The target is a sequence from osmotically-inducible protein Y of Xanthomonadaceae: MAANTESNQPVSDTWITTKVKADLLASSDVSGLDISVETANGIVSLSGDVDNRGQIERATAIARDIEGVQRVDTSQLKVGKNGNRSAGNN

The starting design is a minibinder of 88 residues: SEWREFVRFLKKNLDKMDYAFKSEDLEEAYRLMRDFEREFRNIQRDYERKSKKLDKRTRAIFDVMEDLIEDFDEVLEELKKEIERENQ

The site is mostly helical, running along the target from V11 through T14, W15, T18 and A22 to L25 and A26, with the charged K19, K21 and E67 alongside. The binder meets it mainly with helices 1 and 3. All structures here are computed, and every verdict on binding comes from a prediction, not a measurement. Each trial mutates the best design so far, called the baseline, and is compared with it.

Q: Binder F40, in helix 2, has no steady contact with the target. What does F40L do?

A: Predicted affinity decreases. L40 makes no steady contact either, but binder L68 and D71 stop packing against target K21, and binder E74 against target T14. The larger ring may help hold helix 3 in position.

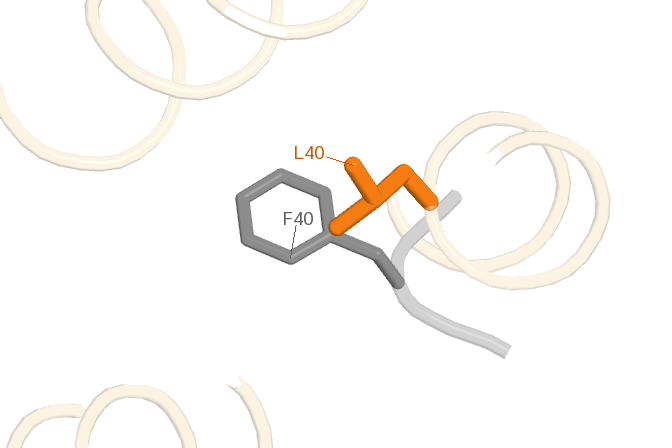
F40L, with the old side chain gray and the new one orange; target residues are blue in close-ups, but none is near enough to draw here. These views use one predicted model apiece and draw its polar contacts as dashes; some don't hold up in repeat predictions, and the text doesn't count them.

Q: Binder D67, in helix 3, lies against target K21 and forms a salt bridge with it. How does D67W fare?

A: Predicted binding is reduced. The tryptophan touches target K21 and L25 and makes backbone hydrogen bonds involving target K21 and I35, but the salt bridge goes and the binder shifts, losing contacts elsewhere. Accommodating the ring probably costs more than it returns.

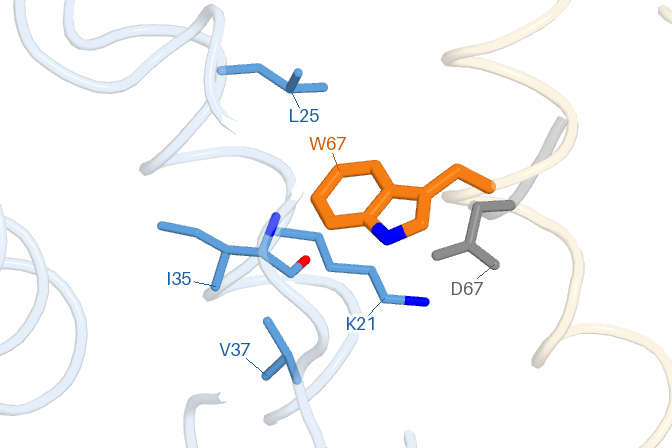
D67W with target K21, L25, I35 and V37.

Q: Binder V64, also in helix 3, rests on target L25. What follows from V64T?

A: Predicted affinity increases, and V64T enters the baseline. Threonine is close to valine in shape, with a hydroxyl replacing a methyl, and it still rests on target L25. Binder L10 loses touch with target A22, and the contacts do not explain the gain.

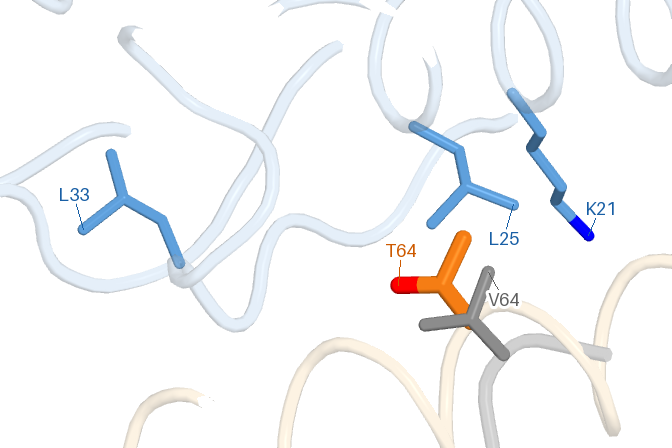
V64T with target K21, L25 and L33.

Q: Further along helix 3, binder D71 packs against target K21 and pairs with its charge. What is the effect of D71L?

A: Predicted binding is improved, so D71L is carried forward. The leucine settles against target T17, while binder K11 gains a salt bridge to target D23. A nonpolar side chain plausibly suits the methyl groups of this threonine-rich patch, though the new bridge may also contribute.

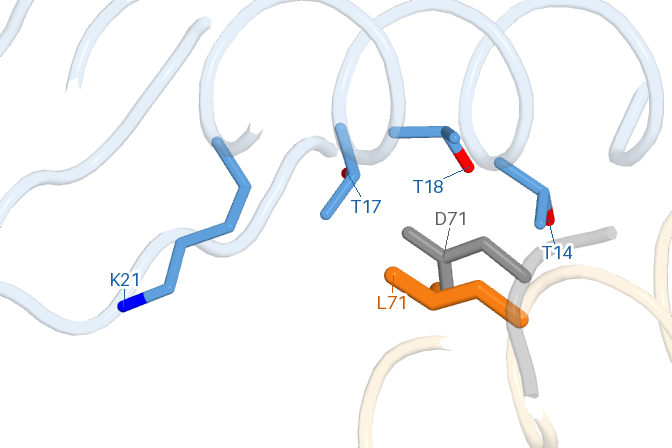
D71L with target T14, T17, T18 and K21.

Q: Binder K11, in helix 1, now bridges to target D23 and touches target A26. What happens with K11I?

A: Predicted affinity decreases sharply. Isoleucine reaches target A22 but cannot pair with a charge, and packing changes elsewhere, with binder W3 leaving target L25 and binder L71 leaving target T17. The missing salt bridge is a likely cause.

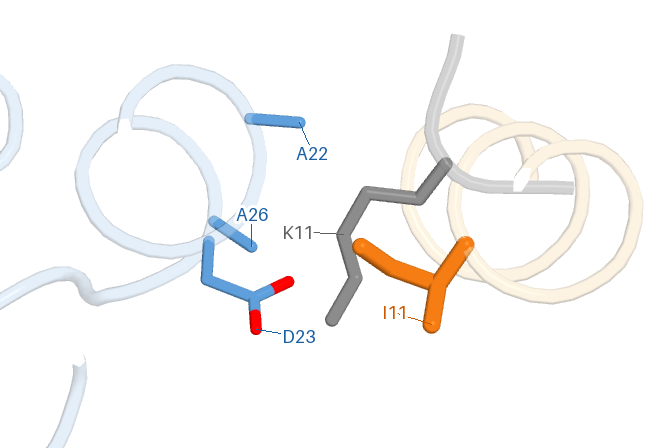
K11I with target A22, D23 and A26.

Q: Binder V75, in helix 3, sits against target T14. How does the design respond to V75A?

A: Predicted binding is greatly reduced. Alanine hardly reaches target T14, and binder E78 loses its hydrogen bond to the backbone of target V11. A lone methyl group seems too small to keep this end of the helix seated.

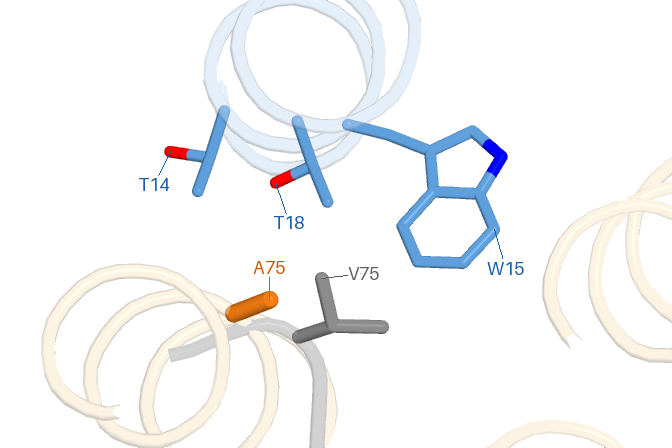
V75A with target T14, W15 and T18.

Q: From helix 2, binder M33 reaches target W15. What does M33Y bring?

A: There is a large decrease in predicted affinity. The tyrosine finds no lasting target contact. Binder F72 now meets target W15, and binder M65 meets target L25, but helix 1 loses packing on target V11, K19 and L25. The rigid ring may fit poorly where flexible methionine sits, disturbing the neighbouring helices.

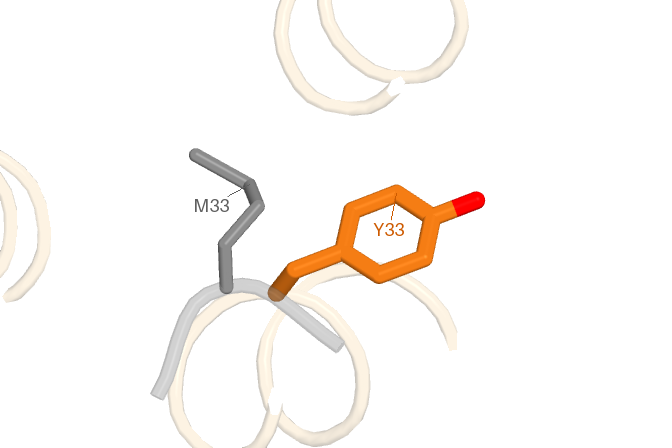
M33Y, with the old binder laid onto the new pose and no target residue near enough to draw.

Q: The baseline still has binder K11 paired with target D23 and lying against target A26. What about K11F?

A: Predicted binding is strongly reduced. The ring lies against target D23 and A26, but the salt bridge is absent. Since isoleucine also fares badly, the position probably needs lysine's charge as well as its packing.

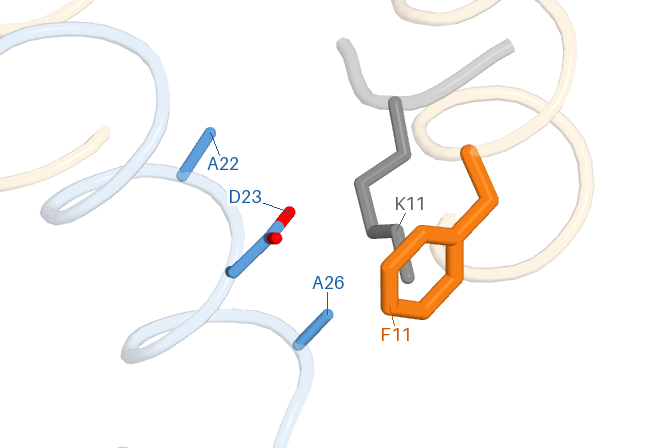
K11F with target A22, D23 and A26.

Q: Binder E78, in helix 3, touches target P10 and V11 and hydrogen-bonds to target T14 and the V11 backbone. What comes of E78Q?

A: Predicted binding is essentially unchanged, and the baseline keeps E78. Glutamine makes the same contacts, and binder E74 gains packing and a hydrogen bond with target T14. An amide can hydrogen-bond too, so these interactions apparently do not require a negative charge.

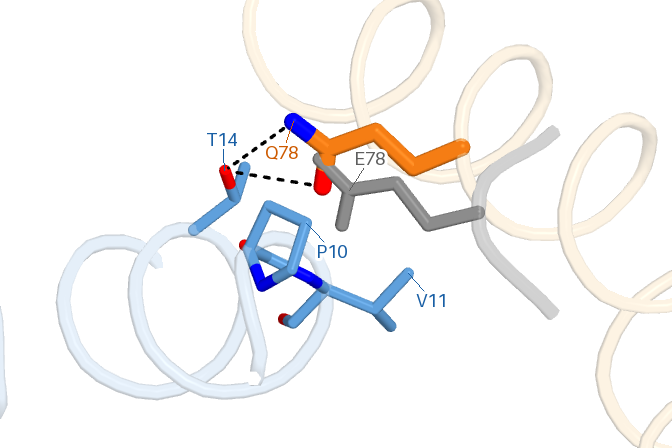
E78Q with target P10, V11 and T14.

Q: Binder F21, in helix 1, packs against target V11 and W15. In helix 3, binder V75 touches target T14, and binder E82 has no steady contact. How do F21R, V75I and E82T fare together?

A: Predicted affinity increases, and all three mutations join the baseline. I75 spans target T14, W15 and T18, whereas R21 only grazes its former partners and T82 makes no steady contact. Among other changes, binder D15 gains a salt bridge to target K19, and binder M33 leaves target W15. Fuller packing at position 75 would fit the alanine result, but this trial cannot credit any single mutation.

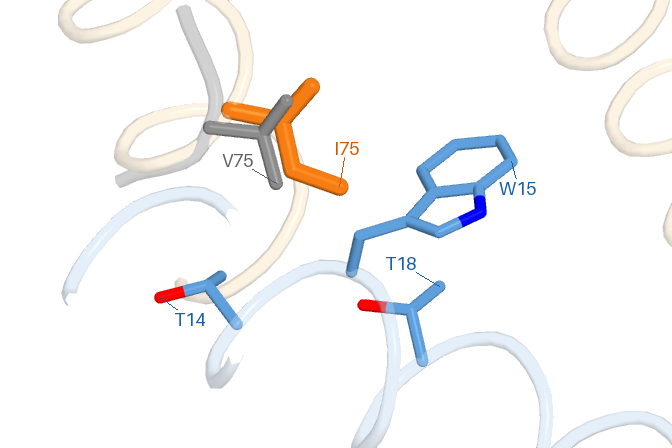
V75I with target T14, W15 and T18.

Q: Binder L10, in helix 1, lies against target A22. What does L10Y do?

A: Predicted affinity decreases steeply. Tyrosine still touches target A22, though binder K11 loses its contact with target A26. That small change hardly explains so large a drop; perhaps the bigger, more polar side chain fits badly between the helices.

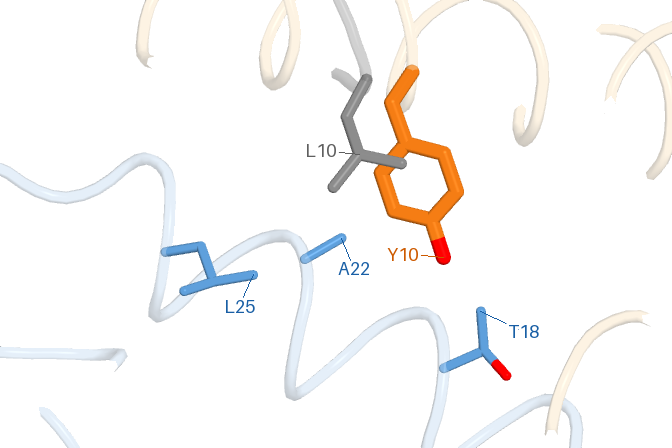
L10Y with target T18, A22 and L25.

Q: And if the same leucine, resting on target A22, undergoes the mutation L10D?

A: Predicted binding is again greatly reduced. Aspartate scarcely reaches target A22, the binder shifts, and its W3 and K11 lose packing contacts. Burying a charge is likely costly, and the two substitutions suggest a preference for a nonpolar side chain of leucine's size.

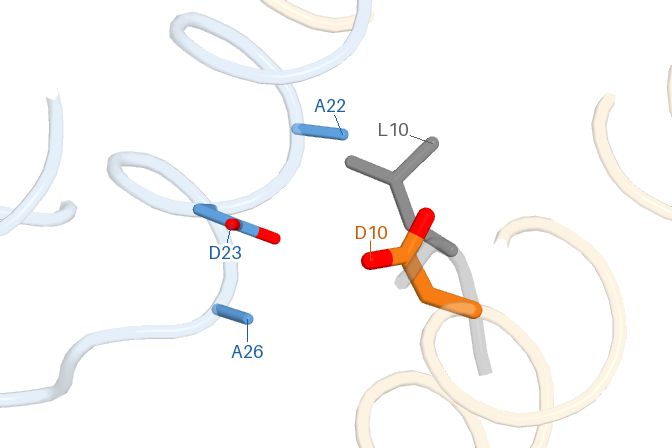
L10D with target A22, D23 and A26, the old binder laid onto the new pose.

Q: Binder L14, in helix 1, touches target W15 and T18. Binder L71 covers target T14, T17 and T18, while binder E78 has no steady contact in this baseline. What results from L14K, L71P and E78K?

A: Predicted affinity decreases greatly. The binder cannot be placed reliably on the target, so no new contacts can be described. Proline tends to break helices, and lysine at position 14 puts a charge in a nonpolar contact. Either could be responsible, and a role for E78K cannot be excluded.

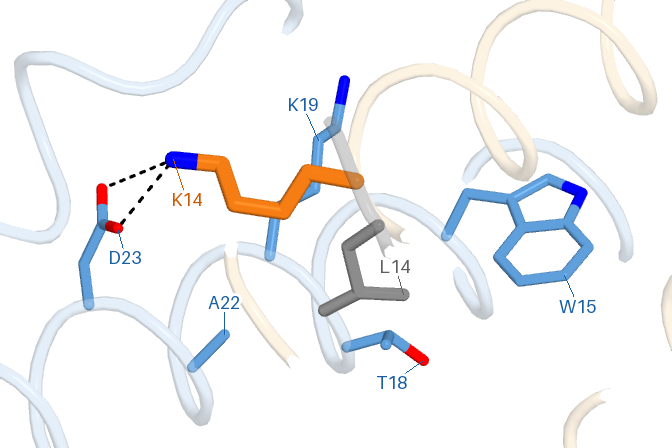
L14K with target W15, T18, K19, A22 and D23.

Q: Binder K22, in helix 1, forms a salt bridge with target E67. In helix 3, binder E74 touches and hydrogen-bonds to target T14, and binder K81 has no steady partner. What do K22R, E74Q and K81E do?

A: They leave predicted binding about unchanged and are not kept. Q74 preserves the contacts with target T14, R22 only brushes target E67, and binder L71 slips off target T14. The effects may be small or may offset one another.

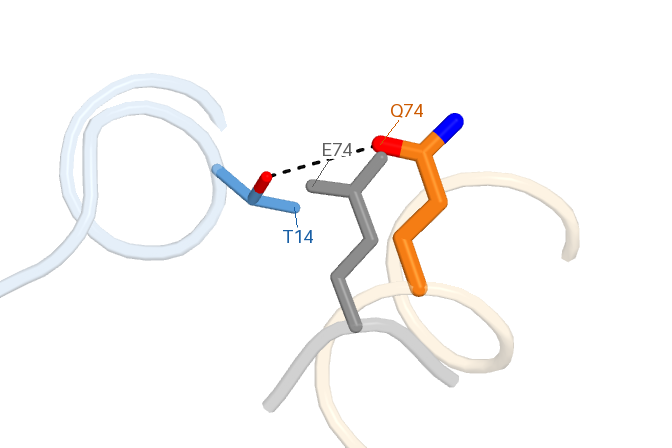
E74Q with target T14.

Q: Binder K11 lies along target A22, D23 and A26, bridging to D23. In helix 3, binder R57 grazes target L33, and binder E74 hydrogen-bonds to target T14. How does the combination of K11F, R57H and E74R fare?

A: Predicted binding is reduced. F11 and R74 keep their packing but lose the salt bridge and hydrogen bond respectively, while H57 stays at the margin. Binder D18 also loses its bridge to target K19. The earlier K11F trial makes that mutation a suspect, although its share here is not isolated.

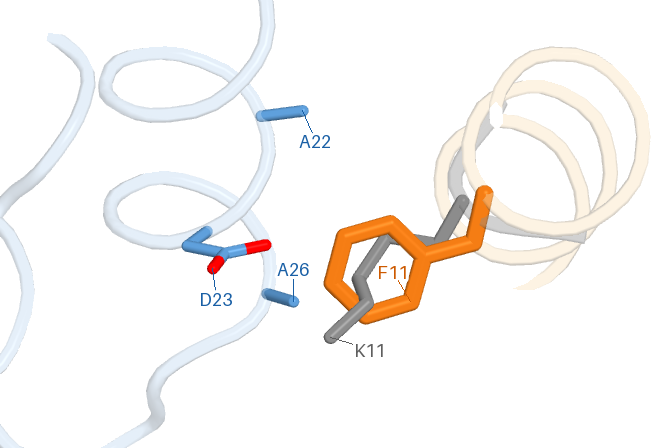
K11F with target A22, D23 and A26.

Q: Binder K22 pairs with target E67. In helix 3, binder R59 has no steady contact, and binder L68 only skims target K21 and L25. What happens with K22R, R59K and L68F?

A: Predicted affinity holds roughly level, and the baseline stays. R22 keeps the salt bridge, K59 remains without a partner, and F68 spreads over target T18, K21, A22 and L25. Binder D67 gains a bridge to target K21, but binder K11 leaves target A22 and binder T64 leaves target L25, so gains and losses may cancel.

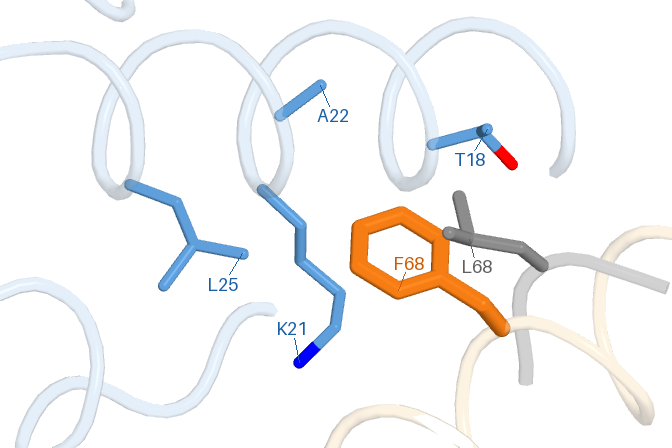
L68F with target T18, K21, A22 and L25.

Q: Binder R57 makes glancing contact with target L33. What does R57H do alone?

A: Predicted binding is practically unchanged, and the mutation is not adopted. Histidine touches target L33 just as lightly, which suggests that this position contributes little with either side chain.

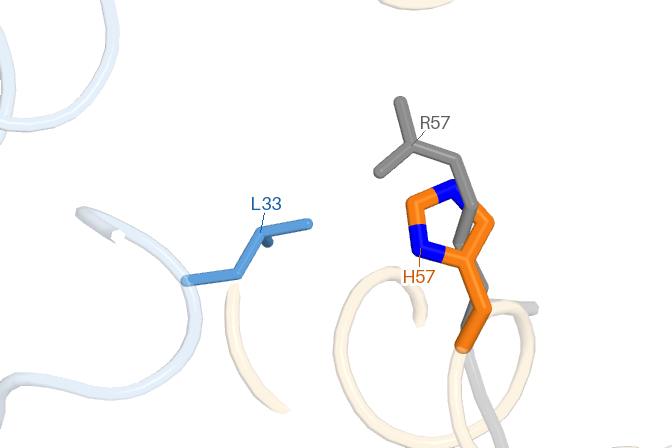
R57H with target L33.

Q: Binder L68 lightly touches target K21 and L25. What does L68F do alone?

A: Predicted affinity stays about the same, so the baseline retains leucine. The ring again contacts target T18, K21, A22 and L25, but binder T64 loses target L25 and binder F72 loses target T18. It seems to take over its neighbours' packing with no net benefit.

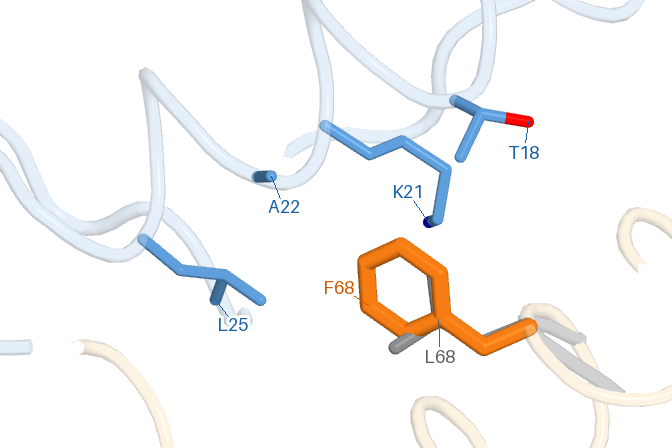
L68F with target T18, K21, A22 and L25, the old binder laid onto the new pose.

The best design overall comes from the tenth trial and carries F21R, V64T, D71L, V75I and E82T. Its interface is modelled with confidence, and its predicted binding is greatly improved over the start.

Its sequence is: SEWREFVRFLKKNLDKMDYARKSEDLEEAYRLMRDFEREFRNIQRDYERKSKKLDKRTRAIFDTMEDLIELFDEILEELKKTIERENQ

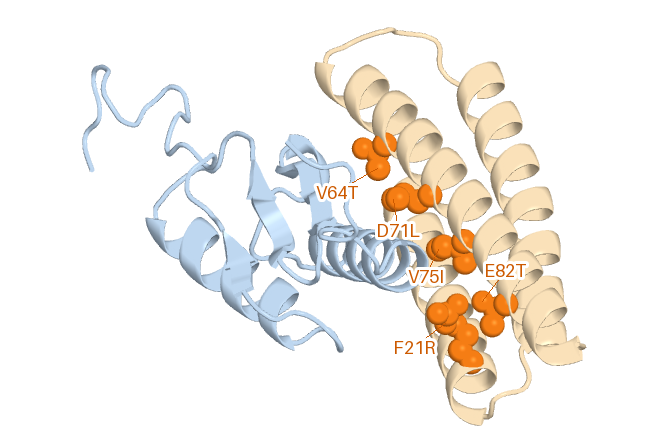
The whole final complex, with the target pale blue, the binder pale orange and the side chains that differ from the start as orange spheres.

Against this target, the predictions favor well-fitted nonpolar side chains along two binder helices. In helix 3, leucine at 71 and a branched residue such as isoleucine at 75 cover the patch formed by target T14, W15, T17 and T18, helped by binder F72. In helix 1, binder L14 and M17 meet target W15, and leucine at 10 suits target A22. Binder W3, V7, A60, I61 and T64 cover the region of target L25, A26 and L33, with threonine preferred to valine at 64.

Beside this strip, the predictions favor complementary polar groups, most clearly lysine at binder position 11 facing target D23. Binder D15 and D18 pair with target K19, binder K22 pairs with target E67, and binder E74 hydrogen-bonds to target T14, though none of these is tested alone.

The predictions disfavor nonpolar replacements for binder K11, tyrosine or aspartate at 10, alanine at 75, bulky rings at 33 and 67, and trimming F40 to leucine. Proline within helix 3 and a charge at 14 look risky, although they are tried only in combination. Extra contacts from a larger side chain bring no predicted gain by themselves, so each is best weighed against what its neighbours lose.